A binder for this site on a STAS domain-containing protein from unclassified Candidatus Tectomicrobia had to accommodate a chemically mixed surface. A helix bearing aromatic and polar side chains led through a loop into a strand where hydrophobic and acidic residues lay side by side. The task was to cover the nonpolar patches without stranding charges or hydrogen-bonding groups. All structures and binding effects described here were computed, and none was tested by experiment.

Target sequence: MTCRWPEAGVTAPQPETLVEEAAFSLLREGTRFTLSGDVDAGAAARVLQALEEKAGGGEAAELLLDEAEIIGGPAAARMVDAVRLLLDRFARLRLVRAPQALAHTLYRVGMLQPGSRLELIAPREEEGRAS

Starting nanobody (VHH) sequence: QVQLQESGGGLVQAGESLRLSCAASGGTSSIYIMGWFRQAPGKEREFVASIMWSDGATYAMDFVKGRFTISRDNSKNTLYLQMNSLKPEDTAVYYCAALPYRTVTFYRDSFGYWGQGTQVTVSS

Backbone model:
Amino acid sequence: MTCRWPEAGVTAPQPETLVEEAAFSLLREGTRFTLSGDVDAGAAARVLQALEEKAGGGEAAELLLDEAEIIGGPAAARMVDAVRLLLDRFARLRLVRAPQALAHTLYRVGMLQPGSRLELIAPREEEGRAS
Amino acid sequence: QVQLQESGGGLVQAGESLRLSCAASGGTSSIYIMGWFRQAPGKEREFVASIMWSDGATYAMDFVKGRFTISRDNSKNTLYLQMNSLKPEDTAVYYCAALPYRTVTFYRDSFGYWGQGTQVTVSS
């Protein structure tokens, strides 16, 4: 029975801060991105810029949004640009706990349709809604 | 379980209008998106239009834009497809489908609930 370490030069993805500001942050662990905080249009533009520079690419990525609030229509529109960038870099993209403003905007622009490479996982429901 | 029943299909002349309905029952508060698909003879089922159930936002494929309108009446748990300016190529069985909230995506292959279909035939 042999136990095998990863080969030299192959490292586990390291947590990396792509943006850190008082109101919001963007972290990366390999192909998993975590956006947290209050994301207005300026914040969304900085998120897009950071992803343009640092997102990499591959088969699949996740964007975790449970702790993010998208503030206003312009922010949602800019975040759609960020999602498009990720779809240019990754064959598949999952958005986890997307806020309704972002999900609505993605839907309206035709990015949430059968055949899309974009998936929503447990999207956040309407504020105050009960089943 | 969500159950879906379509109605309103029939035979019409090109240029005429038809309105399809889809009554939803059971677990309807769990519906995220409802939509219409169609299947013409000898062809694969294709997506036509959808609506986000919570807020009414809609999307329709380009081949029907301007002619078909999807809408809903949440008080009756009913989805509609208003089809105007019908063409012979719109001839198909039309299906209502529902995508519930779940922890796994439903966008590519995952509409989990389907009606039995209603035939629309458009003669030239």
């Amino acid at each position: 029975m042999t136990c095998r370490w990863p080969e030299a030069g192959v490292t586990a993805p390291q947590p990396e801060t792509l943006v850190e500001e008082a109101a919001f942050s963007l972290l990366r662990e390999g192909t998993r991105f975590t956006l947290s905080g209050d994301v207005d249009a300026g914040a969304a533009a900085r998120v897009l810029q950071a992803l343009e520079e640092k997102a990499g690419g591959g088969e699949a990525a996740e964007l975790l949004l449970d702790e993010a609030e998208i503030i206003g229509g312009p922010a949602a529109a800019r975040m759609v640009d960020a999602v498009r960038l990720l779809l240019d870099r990754f064959a598949r993209l999952r958005l986890v706990r997307a806020p309704q403003a972002l999900a609505h905007t993605l839907y309206r622009v035709g990015m949430l349709q059968p055949g899309s490479r974009l998936e929503l996982i447990a999207p956040r429901e309407e504020e105050g809604r009960a089943s | 379980q969500v159950q879906l029943q379509e109605s309103g299909g029939g035979l019409v002349q090109a240029g005429e209008s038809l309105r399809l309905s889809c009554a939803a029952s059971g677990g309807t508060s769990s519906i995220y998106i409802m939509g219409w698909f169609r299947q013409a003879p000898g062809k694969e089922r294709e997506f036509v239009a959808s609506i986000m159930w919570s807020d009414g936002a809609t999307y329709a494929m380009d081949f029907v834009k301007g002619r078909f309108t999807i809408s809903r009446d949440n008080s009756k748990n009913t989805l509609y497809l208003q089809m105007n300016s019908l063409k012979p190529e719109d001839t198909a069985v039309y299906y209502c489908a529902a995508l519930p909230y779940r922890t796994v995506t439903f966008y590519r292959d995952s509409f989990g609930y389907w009606g039995q279909g209603t035939q629309v035939t458009v003669s030239s």

Residues were numbered sequentially along each chain, not by an antibody scheme. In the starting model, the nanobody's CDR2 lay against the target helix around Y107, its framework met the target loop at Q113 and P114, and its CDR1 and CDR3 reached the target stretch from E119 to E125. Each trial was built on the best design so far and compared with it.

Trial 1 made the change M52→I in CDR2, where the methionine packed against target Y107. Computed binding went down sharply. The variant could not be placed reliably on the target, possibly because a β-branched side chain could not follow the ring as flexible methionine did.

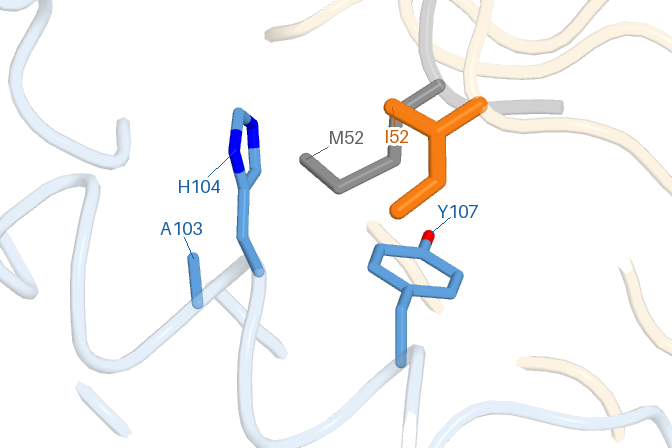
M52→I near target A103, H104 and Y107, with the old side chain in gray, the new one in orange and target residues in blue. Throughout, dashed lines are the polar contacts of just the one model drawn; the discussion ignores those that don't recur across predictions.

Trial 2 tested S50→F in CDR2. The serine hydrogen-bonded to target Y107 and Q113, packed on Y107 and also made a backbone hydrogen bond with it. The modelled interface deteriorated greatly, and no dependable binding geometry emerged. Phenylalanine probably crowded this polar spot while offering no side-chain hydrogen bonds.

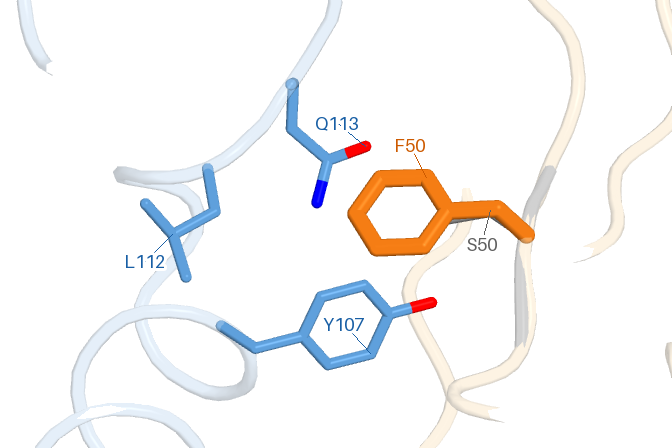
S50→F, overlaid on the earlier pose, with target Y107, L112 and Q113.

In trial 3, S50→V replaced the same hydrogen-bonding serine with a small hydrophobic residue. Predicted affinity decreased, though less than with phenylalanine, and the pose was again uncertain. This suggested that modest size was not enough without a polar group.

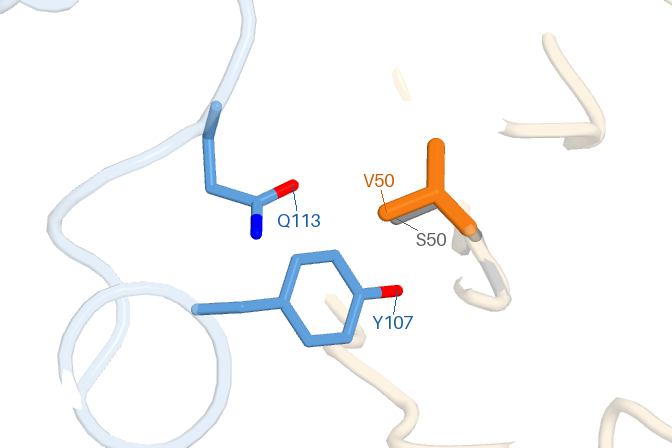
S50→V, overlaid on the earlier pose, with target Y107 and Q113.

Trial 4 combined D55→E + Y107→R. Binder D55 in CDR2 hydrogen-bonded to target H104, while binder Y107 in CDR3 only grazed target G115 and L118. The pair scored below the starting design in the calculations. The arginine formed a salt bridge with target E119, but the longer glutamate merely brushed target Q100 and H104. The lost hydrogen bond may have outweighed the new ion pair, although neither change was tested alone.

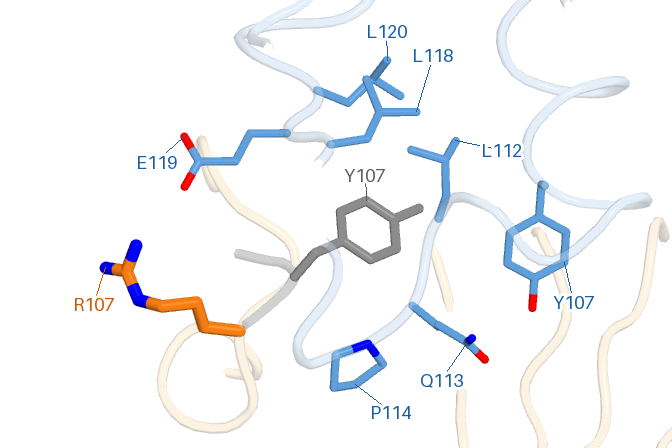
Binder Y107→R with nearby target residues, including L118, E119 and L120.

Trial 5 introduced Y59→V in CDR2. This tyrosine packed against target Y107, G110 and Q113 and made a backbone hydrogen bond with Y107. Computed binding went down steeply, with no well-defined complex. Valine was probably too short to span the junction of the target's helix and loop.

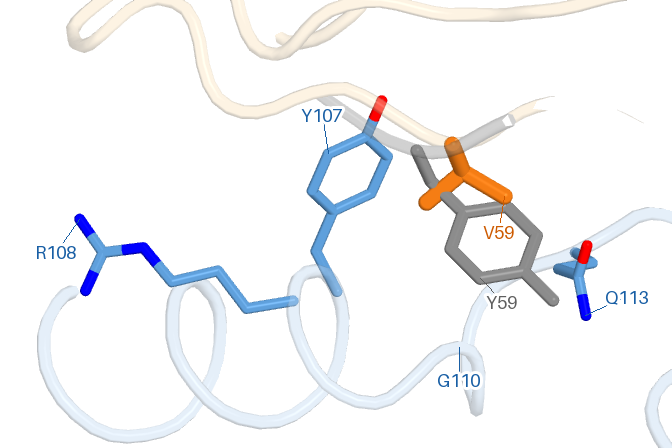
Y59→V with target Y107, R108, G110 and Q113.

Trial 6 made the change R108→W in the binder's CDR3, removing a positive charge that lay close to target R92. Predicted affinity decreased, and the variant's position was unresolved. Relieving like-charge repulsion might have been expected to help, and the contacts did not explain the result.

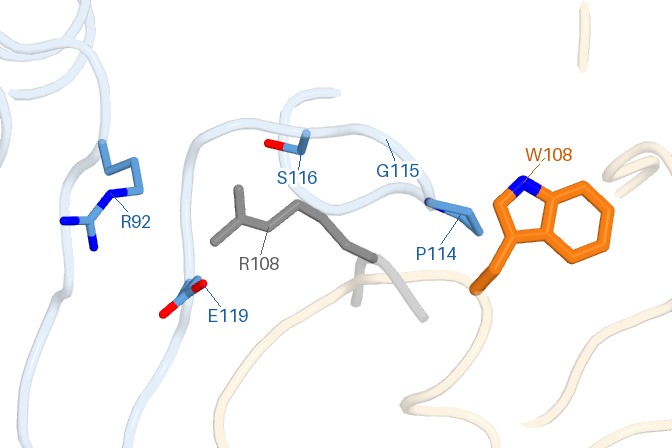
Binder R108→W, overlaid on the earlier pose, with target residues including R92, P114 and E119.

With Y59→E, trial 7 put an acid in place of the ring that rested on target Y107, G110 and Q113. The modelled interface deteriorated markedly, leaving no trustworthy pose. Despite the nearby target R108, a carboxylate apparently could not replace broad aromatic packing.

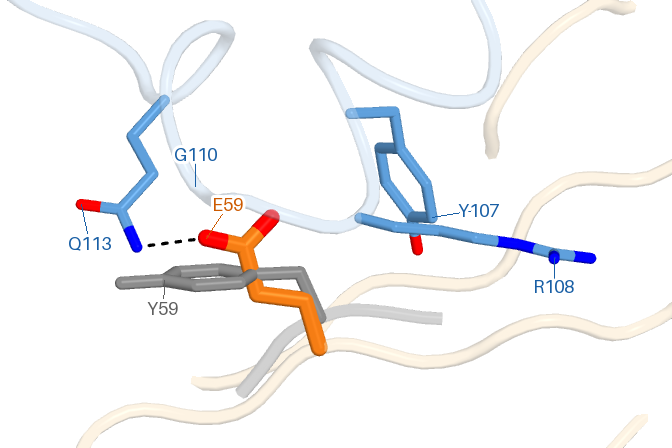
Y59→E with target Y107, R108, G110 and Q113.

Trial 8 paired Y32→D + T105→R. Binder Y32 in CDR1 packed on target L120 and P123, and binder T105 in CDR3 packed on target E119. The variant scored far below the starting design in the calculations and had no settled orientation. A charge facing nonpolar residues, a long side chain in the threonine's space, or both could have been responsible.

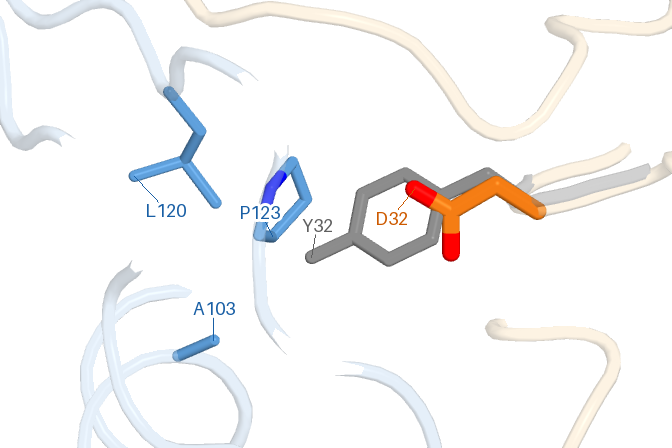
Y32→D, overlaid on the earlier pose, with target A103, L120 and P123.

Trial 9 tested F111→R in CDR3, where the phenylalanine made only glancing contact with target P114. Predicted affinity decreased greatly, and the complex could not be modelled with confidence. So light a contact did not account for the loss; the ring may have supported the CDR3 loop itself.

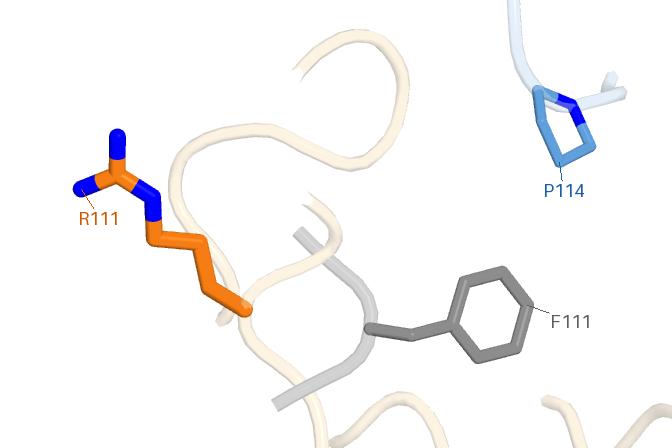
F111→R, overlaid on the earlier pose, with target P114.

Trial 10 combined S50→N + T103→I. Binder S50 hydrogen-bonded to target Y107 and Q113, whereas binder T103 in CDR3 had no consistent target contact. Computed binding went up, and this variant became the best design so far. The asparagine preserved the serine's hydrogen bonds and packing, and the isoleucine packed on target E119 and I121. Binder F106 also gained contact with target P114, while binder F47, I51 and A57 lost contacts with target Q113, Y107 and R108, respectively. Added hydrophobic coverage of the strand with an intact polar network was a plausible explanation, but the credit could not be divided. Both changes were carried forward.

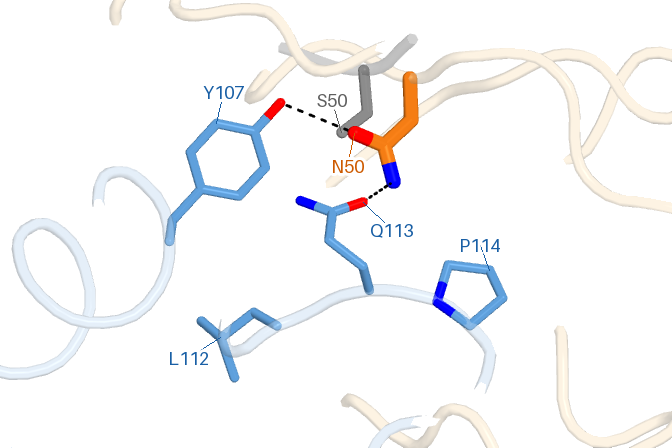
S50→N with target Y107, L112, Q113 and P114.

In trial 11, T105→I replaced the CDR3 threonine that packed on target E119. The modelled interface deteriorated substantially. The isoleucine packed on target L112 instead, while binder I103 lost contact with target I121 and binder F106 with target P114. The larger, nonpolar side chain appeared to shift the loop at its neighbours' expense.

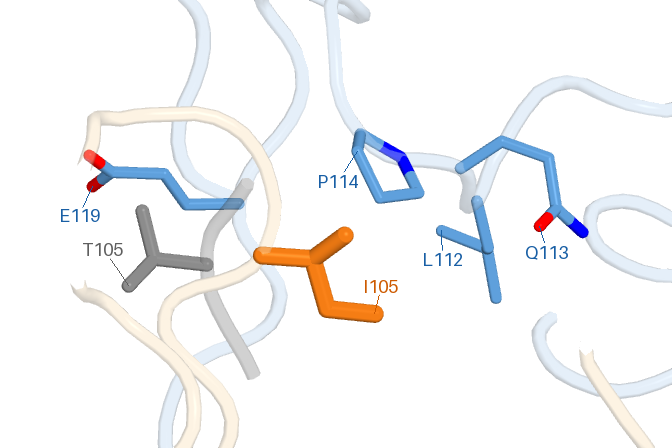
T105→I with target L112, Q113, P114 and E119.

Trial 12 exchanged the same threonine beside target E119 through T105→Y. In the calculations it scored far below the best design so far. The tyrosine packed on target L112 and hydrogen-bonded to its backbone, but binder I103 and F106 lost the same contacts as in trial 11. A hydroxyl on a much larger side chain seemingly could not preserve the loop's fit.

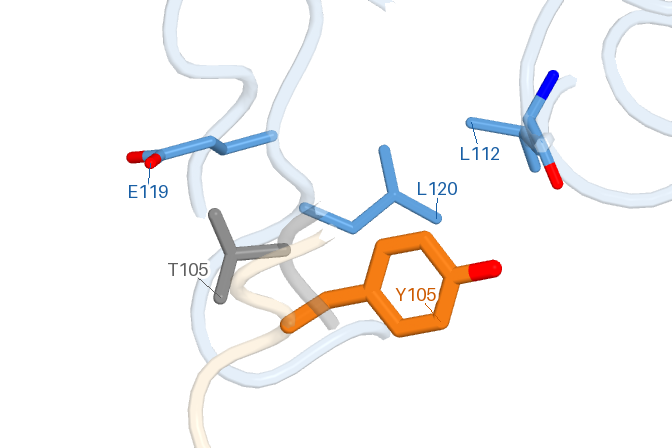
T105→Y with target L112, E119 and L120.

Trial 13 applied M52→Y to the CDR2 methionine lying against target Y107. Computed binding went down heavily, and no reliable arrangement was found. Together with the isoleucine result, this suggested that the space suited a slender, flexible chain over a branch or a ring.

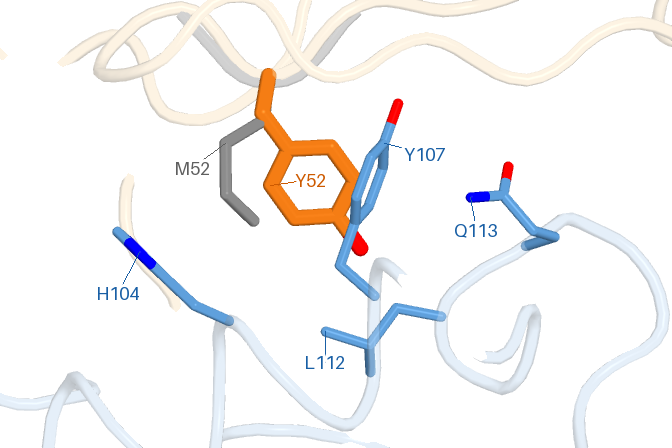
M52→Y, overlaid on the earlier pose, with target H104, Y107, L112 and Q113.

Trial 14 joined S54→A + T105→K. Binder S54 in CDR2 now only skimmed target Q100, and binder T105 packed on target E119. Predicted affinity decreased sharply, with the binding mode left undefined. A lysine near a glutamate was thus no guarantee of a useful salt bridge. The result fitted a size limit at binder position 105, although losing the serine hydroxyl may have contributed.

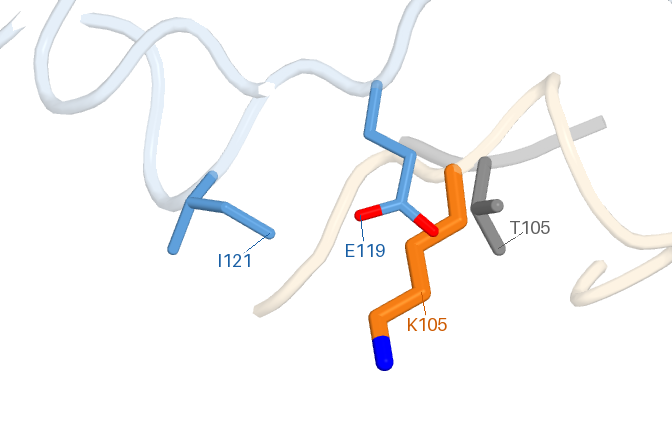
T105→K with target E119 and I121.

Trial 15 made two CDR3 changes, R102→N + Y107→N. The backbone of binder R102 hydrogen-bonded to that of target A122, and binder Y107 now packed on target R92, R117 and E119. The modelled interface deteriorated severely and yielded no credible pose. Asparagine could in principle retain a backbone bond, so lost aromatic packing was a likely cause, but the two effects were not separated.

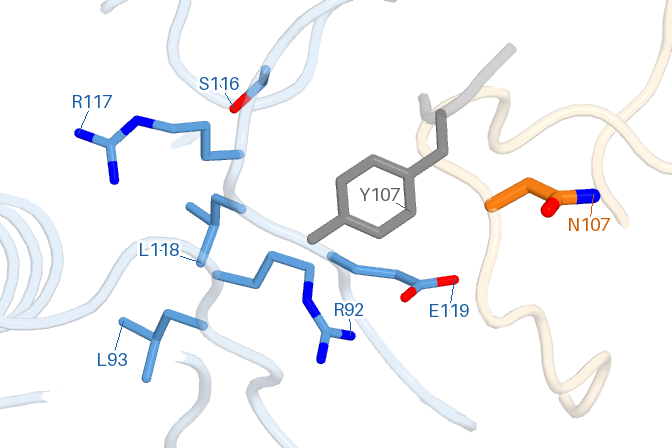
Binder Y107→N with target residues including R92, R117 and E119.

Trial 16 used Y59→A to remove the CDR2 ring that covered target Y107, G110 and Q113. Computed binding went down by a wide margin, and the nanobody's placement was uncertain. As with valine and glutamate, the missing ring was the probable cause.

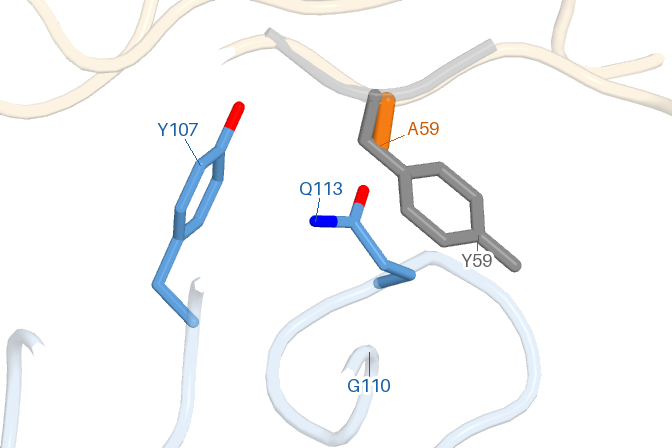
Y59→A, overlaid on the earlier pose, with target Y107, G110 and Q113.

Trial 17 tested Y32→L in CDR1, where the tyrosine packed on target P123. The variant scored well below the best design so far, a large predicted loss, and lacked a convincing pose. Hydrophobicity alone seemed insufficient, perhaps because a flat aromatic face fits against proline better than a branched chain does.

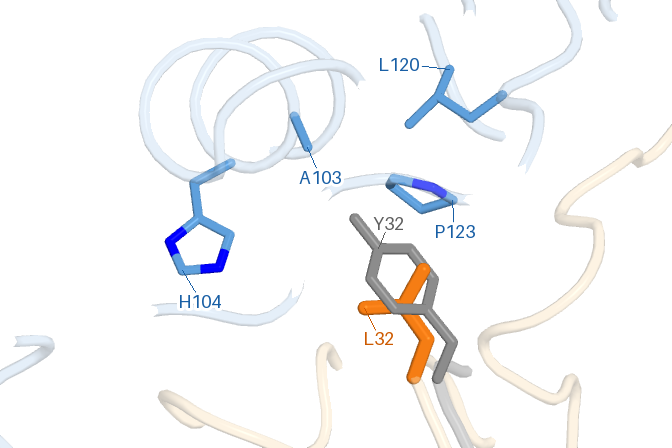
Y32→L with target A103, H104, L120 and P123.

Trial 18 introduced Y101→K in CDR3, where the tyrosine packed on target P123 and E125. Predicted affinity increased, and the change was kept. The lysine gave up the P123 contact but packed on E125 and formed a salt bridge with it. Binder T105 also gained a hydrogen bond to target E119, while binder Y107 lost contact with target R117. Charge complementarity with this acidic loop residue probably explained the gain.

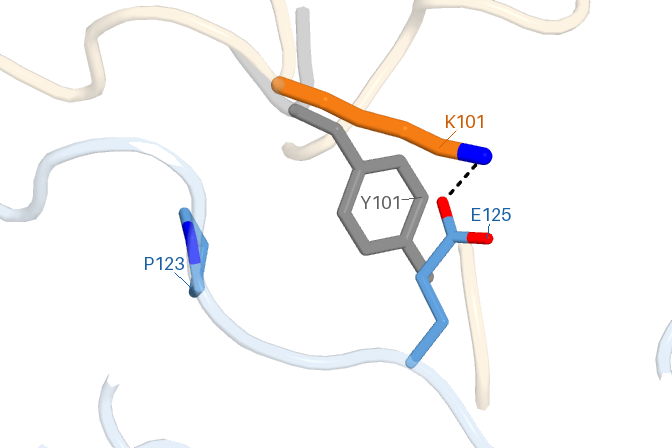
Y101→K with target P123 and E125.

The best design overall carried S50→N + Y101→K + T103→I. It scored far above the starting nanobody in the calculations, although confidence in its modelled interface was only moderate.

Final nanobody sequence: QVQLQESGGGLVQAGESLRLSCAASGGTSSIYIMGWFRQAPGKEREFVANIMWSDGATYAMDFVKGRFTISRDNSKNTLYLQMNSLKPEDTAVYYCAALPKRIVTFYRDSFGYWGQGTQVTVSS

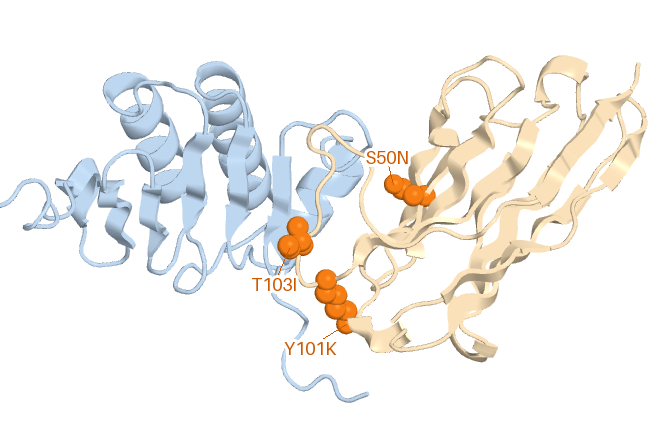
The final complex, with the target in pale blue, the binder in pale orange and side chains that differ from the start as orange spheres.

Around target Y107 and Q113, the predictions favored a compact hydrogen-bonding residue at binder position 50, flexible methionine at 52 and tyrosine at 59. Binder D55 completed this region in the final model, with a hydrogen bond to target H104 and a salt bridge to target R108. Aromatic rings covered the target's prolines, with binder F37, F47 and F106 on P114 and binder Y32 on P123. Along the target strand and the following loop, binder V104 and R102 made backbone hydrogen bonds to L120 and A122. Here the predictions favored small, polar threonine at binder position 105 beside target E119, lysine at 101 against target E125 and, on the evidence of a paired change, isoleucine at 103 against target I121.

The predictions disfavored nonpolar residues at binder position 50, a branch or ring at 52, larger side chains at 105, and loss of the rings at 32, 59 or 111. Replacing binder Y107 or R108 also brought no predicted benefit, though Y107 was only changed alongside other residues. A new salt bridge or hydrogen bond was favored only when most of the surrounding fit survived.